The target is the REDY-like protein HapK from Atribacterota, possibly a single domain of it. The site combines helix, strand and loop, with a tyrosine set among several basic side chains. The binder is a 115-residue nanobody, numbered sequentially along its chain.

Target sequence: MKQMQVIINLFNLKPGADAEEFKKWSKKVDQRTAPSQKGVYSLKVVELKKNDKGVNYQFAEIIKVLSNEAWEEALKTDEMIEVVKQWGKWGDSSSLVSWYGDLF

Starting binder: QVQLQESGGGLVQAGGSLRLSCAVSGIDFGFAALYWYRQAPGKQRELVAIIWRKGDTDYADSAKGRFTISRDNTKNTVYLQMDNLKPEDTAVYYCNAHDYDDEYWGQGTQVTVSS

Predicted starting complex, target first:
């Protein structure tokens, strides 16, 4: 069985977006729905409190998965398509940067 | 307080069967993904089987066709049915649970397969 993989997403909210509303939705919906998918161990979202060294991101999303392929399949489910659509209410998709890595 | 308690290990002849159980308390079991790992002496811990929240399963190649993971949400218990056991299956078997953000481990149960 393959070593666990991790996806790290950095992003900002749209100008004027309600960050408290986003955080409530993220806990109740995003962080519960993604781990319900086959191959997804967890999804956590961190509010980045300290902006240091010129890095301008508000949130980091950390996703532990069986594989990158499992995450790609999870994203194709009707449930995850809807979650990504709802994320778009607050999230600035143009700010999104993703890393894929191996957990060691 | 979260607790994972494995049971059902022991000594068995090659070709025999065992069923491991892991009783889980302190988490919302219905939303947990459940895992069995094993560790033989001098080896790294390895994943044996997964049962995902919706009931899908995955197995290590060494377990396919011989081992079956299952869960009983009314008893908050995950099982590993091990058939056609071989001496190389000798290991401590660990139960592992993931709820949303947290991971929990049991203390393990010894399985010894004699030839």
């Amino acid at each position: 069985m393959k070593q666990m993989q991790v996806i790290i997403n950095l992003f900002n909210l749209k100008p004027g977006a309600d960050a408290e509303e986003f955080k409530k939705w993220s806990k109740k919906v995003d962080q519960r729905t993604a781990p319900s998918q086959k191959g997804v161990y967890s999804l956590k979202v961190v509010e980045l409190k300290k902006n240091d060294k010129g890095v301008n991101y508000q949130f980091a999303e950390i996703i532990k998965v069986l594989s990158n392929e499992a995450w790609e399949e999870a994203l194709k489910t009707d449930e995850m398509i809807e979650v990504v659509k709802q994320w778009g209410k607050w999230g600035d998709s143009s700010s999104l940067v993703s890393w894929y890595g191996d957990l060691f | 307080q979260v607790q994972l308690q494995e049971s059902g290990g022991g000594l068995v002849q090659a070709g025999g069967s065992l069923r491991l159980s892991c009783a889980v308390s302190g988490i919302d079991f219905g939303f947990a993904a459940l895992y069995w790992y094993r560790q033989a002496p001098g080896k790294q811990r390895e994943l044996v089987a997964i049962i995902w929240r919706k009931g899908d399963t995955d197995y290590a190649d060494s377990a396919k066709g011989r081992f079956t993971i299952s869960r009983d949400n009314t008893k908050n218990t995950v099982y590993l049915q091990m058939d056609n056991l071989k001496p190389e299956d000798t290991a401590v078997y660990y139960c592992n649970a993931h709820d949303y953000d947290d991971e929990y481990w049991g203390q393990g149960t010894q399985v010894t397969v004699s030839s």

Initially, the binder's Trp52 lies across target residues 38 to 41 and Leu66, with Arg53 and Lys54 beside the helix bearing the target's Pro35 and Ser36. Each trial modifies the incumbent, the best design so far. All structures and binding changes are computed predictions, unconfirmed by measurement.

## Trial 1: position 58

Flag on Asp58 to Glu: possible loss of predicted affinity. In CDR2, Asp58 only grazes the target's Lys38 and Leu66. Glutamate keeps the charge and adds a methylene, yet the variant cannot be placed reliably. The extra length may fit poorly here.

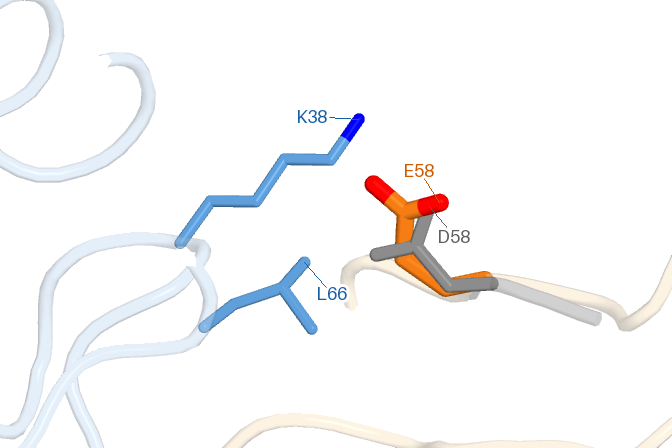
Asp58 to Glu near the target's Lys38 and Leu66, with the old side chain gray, the new one orange and target residues blue. These views use one predicted model apiece and draw its polar contacts as dashes; the text goes by what most predictions agree on, which may be fewer bonds.

## Trial 2: positions 54, 58 and 99

Carrying Lys54 to Ala, Asp58 to Asn and Asp99 to Ser, the binder is predicted to be weaker than the incumbent. Lys54 rests against the target's Ser36 and forms a salt bridge with Glu79, which alanine cannot do. Asp58 contributes little contact, and Asp99 nothing steady. The lost bridge is a plausible cause, but the new pose is uncertain and no change is isolated.

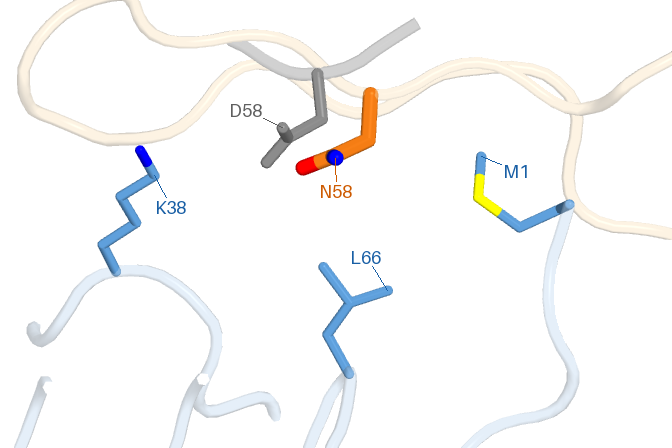
Asp58 to Asn, with the target's Met1, Lys38 and Leu66.

## Trial 3: positions 53, 54 and 100

Our calculations indicate that Arg53 to Phe, Lys54 to Asn and Tyr100 to Val strongly disfavor complex formation. Arg53 hydrogen-bonds to the backbone of the target's Pro35, Lys54 pairs with Glu79, and Tyr100 in CDR3 hydrogen-bonds to Arg32. The groups making these bonds all disappear at once, and no dependable pose emerges.

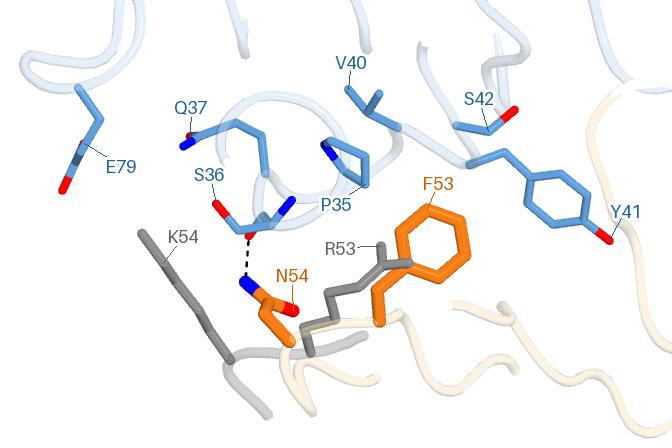
Arg53 to Phe and Lys54 to Asn near the target's Pro35, Ser36 and Glu79.

## Trial 4: position 50

Our model estimates that Ile50 to Phe diminishes binding. Ile50, in CDR2, only brushes the target's Tyr41. A ring might offer more surface, but the variant has no trustworthy placement. Crowding is possible, though the contacts do not establish it.

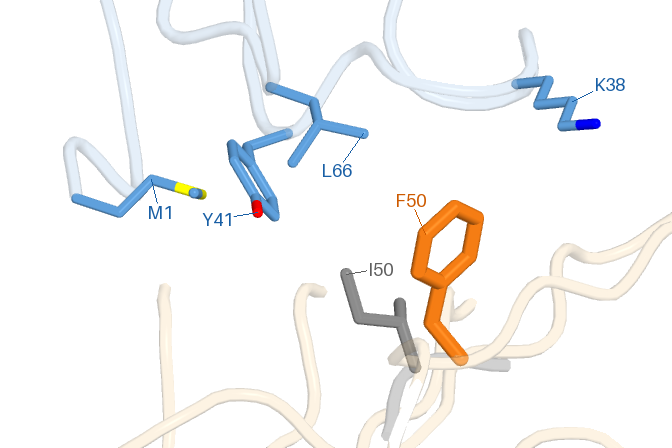
Ile50 to Phe near the target's Lys38, Tyr41 and Leu66.

## Trial 5: positions 50, 59 and 101

With Ile50 to Met, Tyr59 to Glu and Asp101 to Ser, computed affinity declines relative to the incumbent. Ile50 is peripheral, and Tyr59 has no steady partner. Asp101 hydrogen-bonds to the target's Lys44 through its backbone, which serine retains, although the negative charge near that lysine goes. With the pose unresolved, the cause stays open.

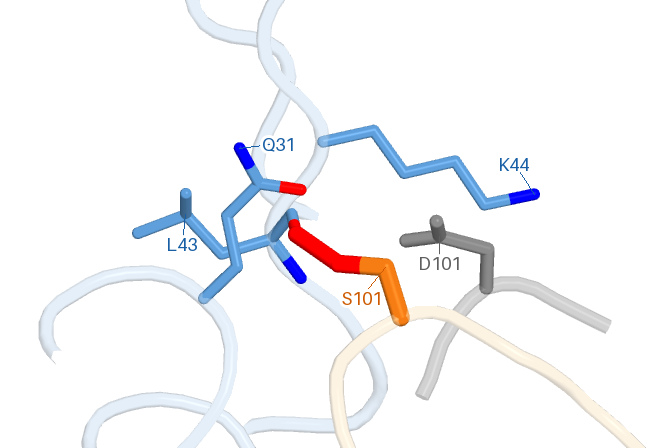
Asp101 to Ser, with the target's Gln31, Leu43 and Lys44.

## Trial 6: positions 50, 59 and 101

With Ile50 to Lys, Tyr59 to Phe and Asp101 to Thr, the predicted grip loosens sharply. Again, no reliable pose results. Adding a positive charge and removing an acid could both suit this lysine-rich surface poorly, but their effects cannot be separated.

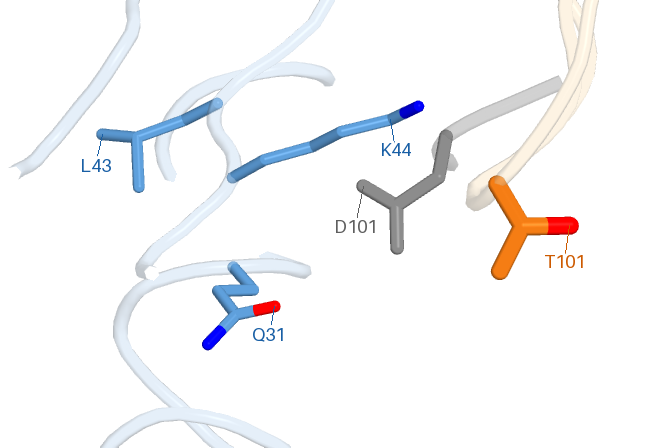
Asp101 to Thr near the target's Gln31, Leu43 and Lys44, with the variant laid onto the earlier design's pose.

## Trial 7: position 58

Flag on Asp58 to Thr: probably no change in predicted affinity. Threonine skims the target's Lys38 and Leu66 as aspartate does, while the binder's Lys54 loses contact with Ser36. The charge at 58 therefore seems dispensable in this design. The starting binder remains the incumbent.

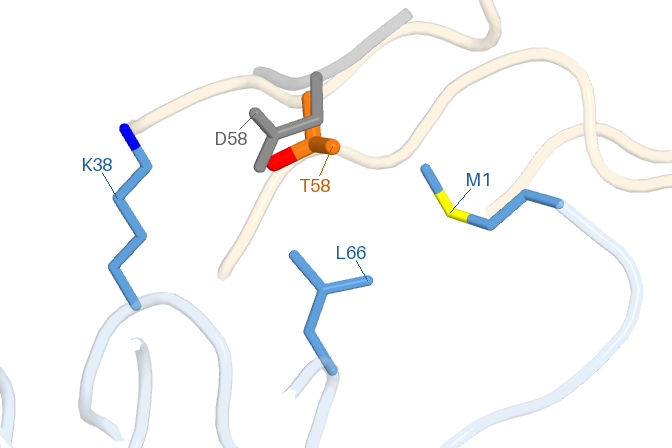
Asp58 to Thr, with the target's Met1, Lys38 and Leu66.

## Trial 8: positions 28, 33 and 100

Carrying Asp28 to Glu, Ala33 to Ile and Tyr100 to Gly, the binder is predicted to be far stronger than the incumbent. Two CDR1 positions without steady contacts now engage: the longer Glu28 forms a salt bridge with the target's Arg32, and Ile33 sets its hydrophobic bulk against Tyr41. Gly100 gives up tyrosine's bond to Arg32 and only lightly touches the target.

Elsewhere, the binder's Phe31 meets Pro35, Asp58 pairs with Lys38, and Asp101 trades its backbone bond to Lys44 for a salt bridge. The binder's Tyr35 leaves Tyr41. Removing the ring at 100 may let the loops settle differently, but credit belongs to the set. All three changes carry forward.

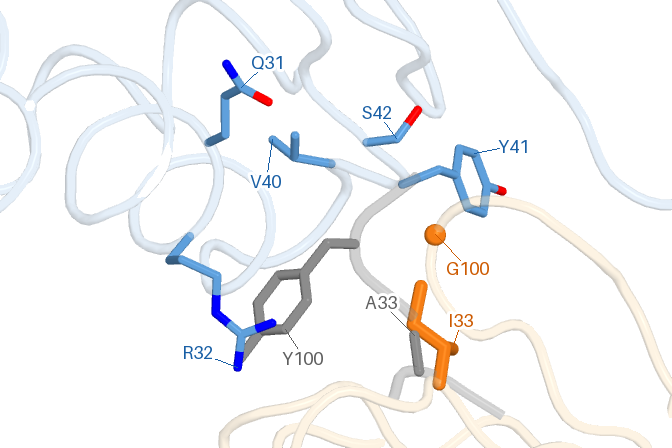
Tyr100 to Gly and Ala33 to Ile near the target's Arg32, Tyr41 and Ser42.

## Trial 9: positions 32 and 34

Our calculations indicate that Ala32 to Thr and Leu34 to Phe favor complex formation. Neither CDR1 position contacts the target steadily, before or after, but the binder's His98 now leans on the target's Tyr41. The effect is presumably indirect, perhaps through loop shape. Both changes join the incumbent.

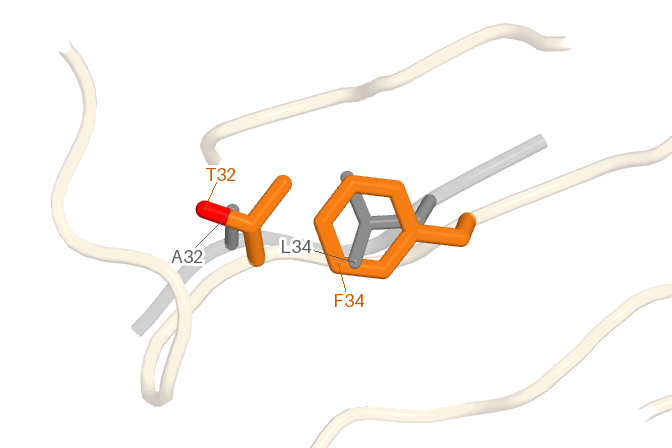
Ala32 to Thr and Leu34 to Phe, with no target residue close enough to draw.

## Trial 10: positions 28, 58 and 100

Our model estimates that Glu28 to Val, Asp58 to Leu and Gly100 to Asp greatly diminish binding. The salt bridges to the target's Arg32 and Lys38 vanish, although Leu58 meets Leu66 and Asp100 pairs with Lys44. The pose shifts: the binder's Trp52 gains a hydrogen bond to the target's Val40 backbone, while Phe31 and Arg53 both release Pro35. The new contacts apparently cannot repay these losses.

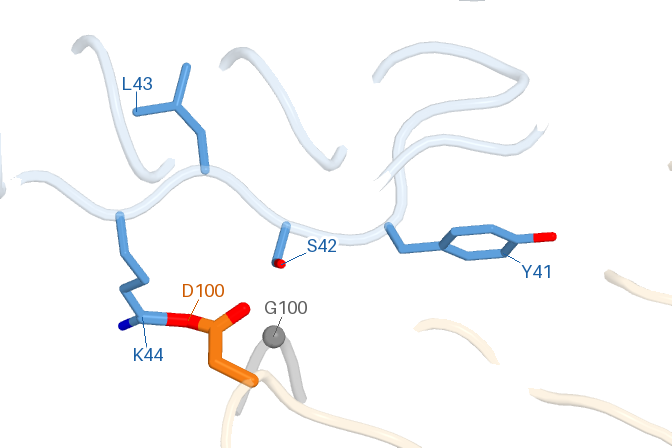
Gly100 to Asp near the target's Tyr41, Ser42 and Lys44, with the old binder laid onto the new pose.

## Trial 11: position 98

With His98 to Phe, computed affinity improves greatly over the incumbent. In CDR3, histidine contacts only the target's Tyr41, whereas phenylalanine also reaches Lys2 and Met4. The binder's Asp101 adds a salt bridge to Lys64. A larger, nonpolar ring likely suits this patch of aromatic ring, methionine and lysine stem. Phe98 carries forward.

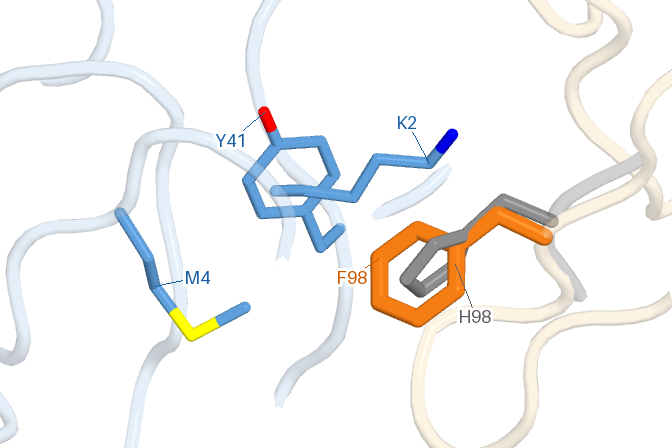
His98 to Phe, with the target's Lys2, Met4 and Tyr41.

## Trial 12: position 52

With Trp52 to Phe, the predicted grip loosens. Tryptophan, in CDR2, spans the target's Lys38, Gly39, Tyr41 and Leu66, while phenylalanine keeps only the first two. A single ring seems too small to cover the hydrophobic part of this surface.

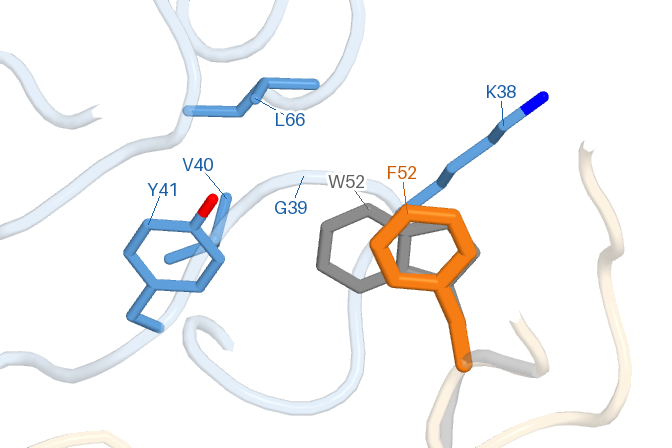
Trp52 to Phe near the target's Lys38, Gly39, Tyr41 and Leu66.

## Trial 13: position 100

Flag on Gly100 to Asp: possible loss of predicted affinity. Glycine makes only glancing contacts, and aspartate gains a salt bridge to the target's Lys44. However, the binder's Phe98 loses Lys2 and Met4, and Asp101 loses Lys64. Glycine's small size or backbone freedom probably lets its neighbors seat well, outweighing one new charge pair.

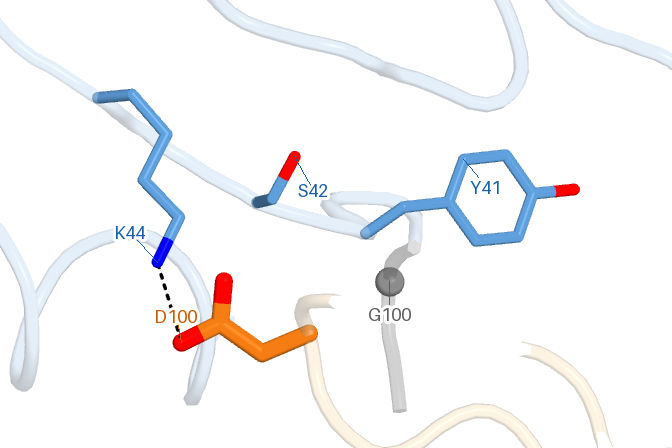
Gly100 to Asp, with the target's Tyr41, Ser42 and Lys44.

## Trial 14: positions 35, 53 and 57

Carrying Tyr35 to Phe, Arg53 to Phe and Thr57 to Ile, the binder is predicted to be far weaker than the incumbent. Tyr35 by now rests on the target's Lys2, and Thr57 just grazes Lys38. Arg53 hydrogen-bonds to the backbone of the target's Pro35, Val40 and Tyr41, which a phenyl ring cannot do. That is the likeliest cause, but it is not isolated and the variant's placement is uncertain.

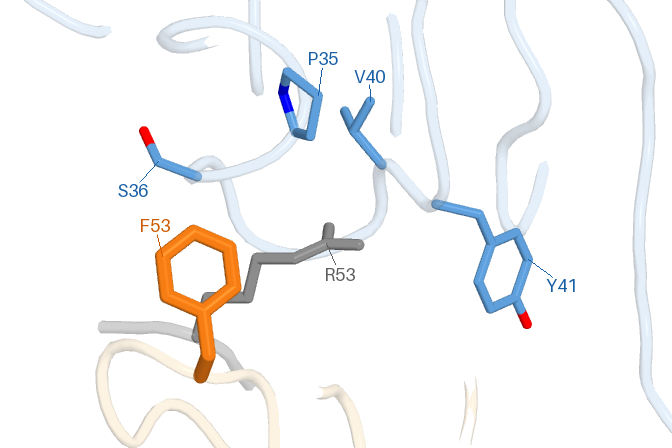
Arg53 to Phe near the target's Pro35, Ser36, Val40 and Tyr41.

## Trial 15: position 96

Our calculations indicate that Asn96 to Arg disfavors complex formation. Asparagine, at the base of CDR3, hydrogen-bonds to the target's Lys2, while arginine finds no steady partner. The binder's Tyr35 and Phe98 also lose Lys2, and Phe98 loses Met4. A long cation plausibly repels or displaces the lysine.

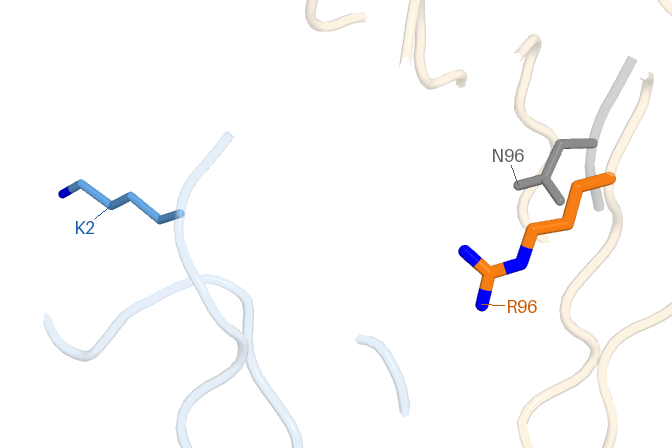
Asn96 to Arg beside the target's Lys2.

## Trial 16: positions 31, 53 and 100

Our model estimates that Phe31 to Tyr, Arg53 to His and Gly100 to Ser greatly diminish binding. Phe31 lies against the target's Arg32 and Pro35, and tyrosine adds a hydroxyl there. Histidine lacks arginine's reach to the target backbone, and serine adds a side chain at the sensitive position 100. No reliable pose emerges, and any of the three could contribute.

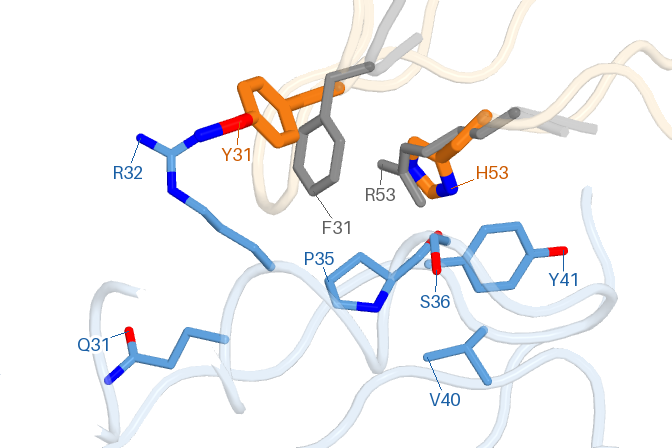
Arg53 to His and Phe31 to Tyr near the target's Arg32, Pro35, Val40 and Tyr41.

## What the target wants

The best design comes from trial 11, with Glu28, Thr32, Ile33, Phe34, Phe98 and Gly100. It has a confidently modelled interface and far better predicted binding than the start.

Final binder: QVQLQESGGGLVQAGGSLRLSCAVSGIEFGFTIFYWYRQAPGKQRELVAIIWRKGDTDYADSAKGRFTISRDNTKNTVYLQMDNLKPEDTAVYYCNAFDGDDEYWGQGTQVTVSS

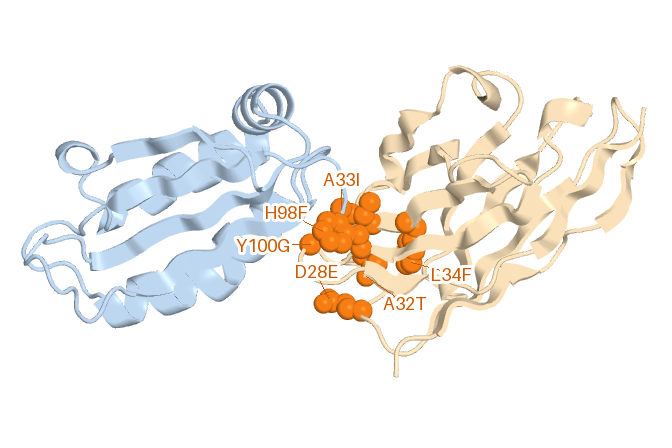
The final complex, with the target pale blue, the binder pale orange and side chains that differ from the start as orange spheres.

The predictions favor hydrophobic cover around the target's Tyr41, supplied by the binder's Ile33, Trp52 and Phe98. Single changes support tryptophan over phenylalanine at 52 and phenylalanine over histidine at 98. Around this center, the models place acids opposite the target's basic residues: Glu28 with Arg32, Asp58 with Lys38, Asp101 with Lys44 and Lys64, and Glu103 with Lys2. That lysine also hydrogen-bonds to the binder's Tyr37 and Asn96.

At the helix, the predictions favor keeping the binder's Phe31 against Pro35, Arg53 as a donor to the target backbone, and Lys54 opposite Glu79, although none is tested alone. They disfavor a positive charge at 96 and aspartate in place of Gly100 and, in the starting design, phenylalanine at 50 and glutamate at 58. On this surface, a new salt bridge appears not to be worth unseating the contacts around it.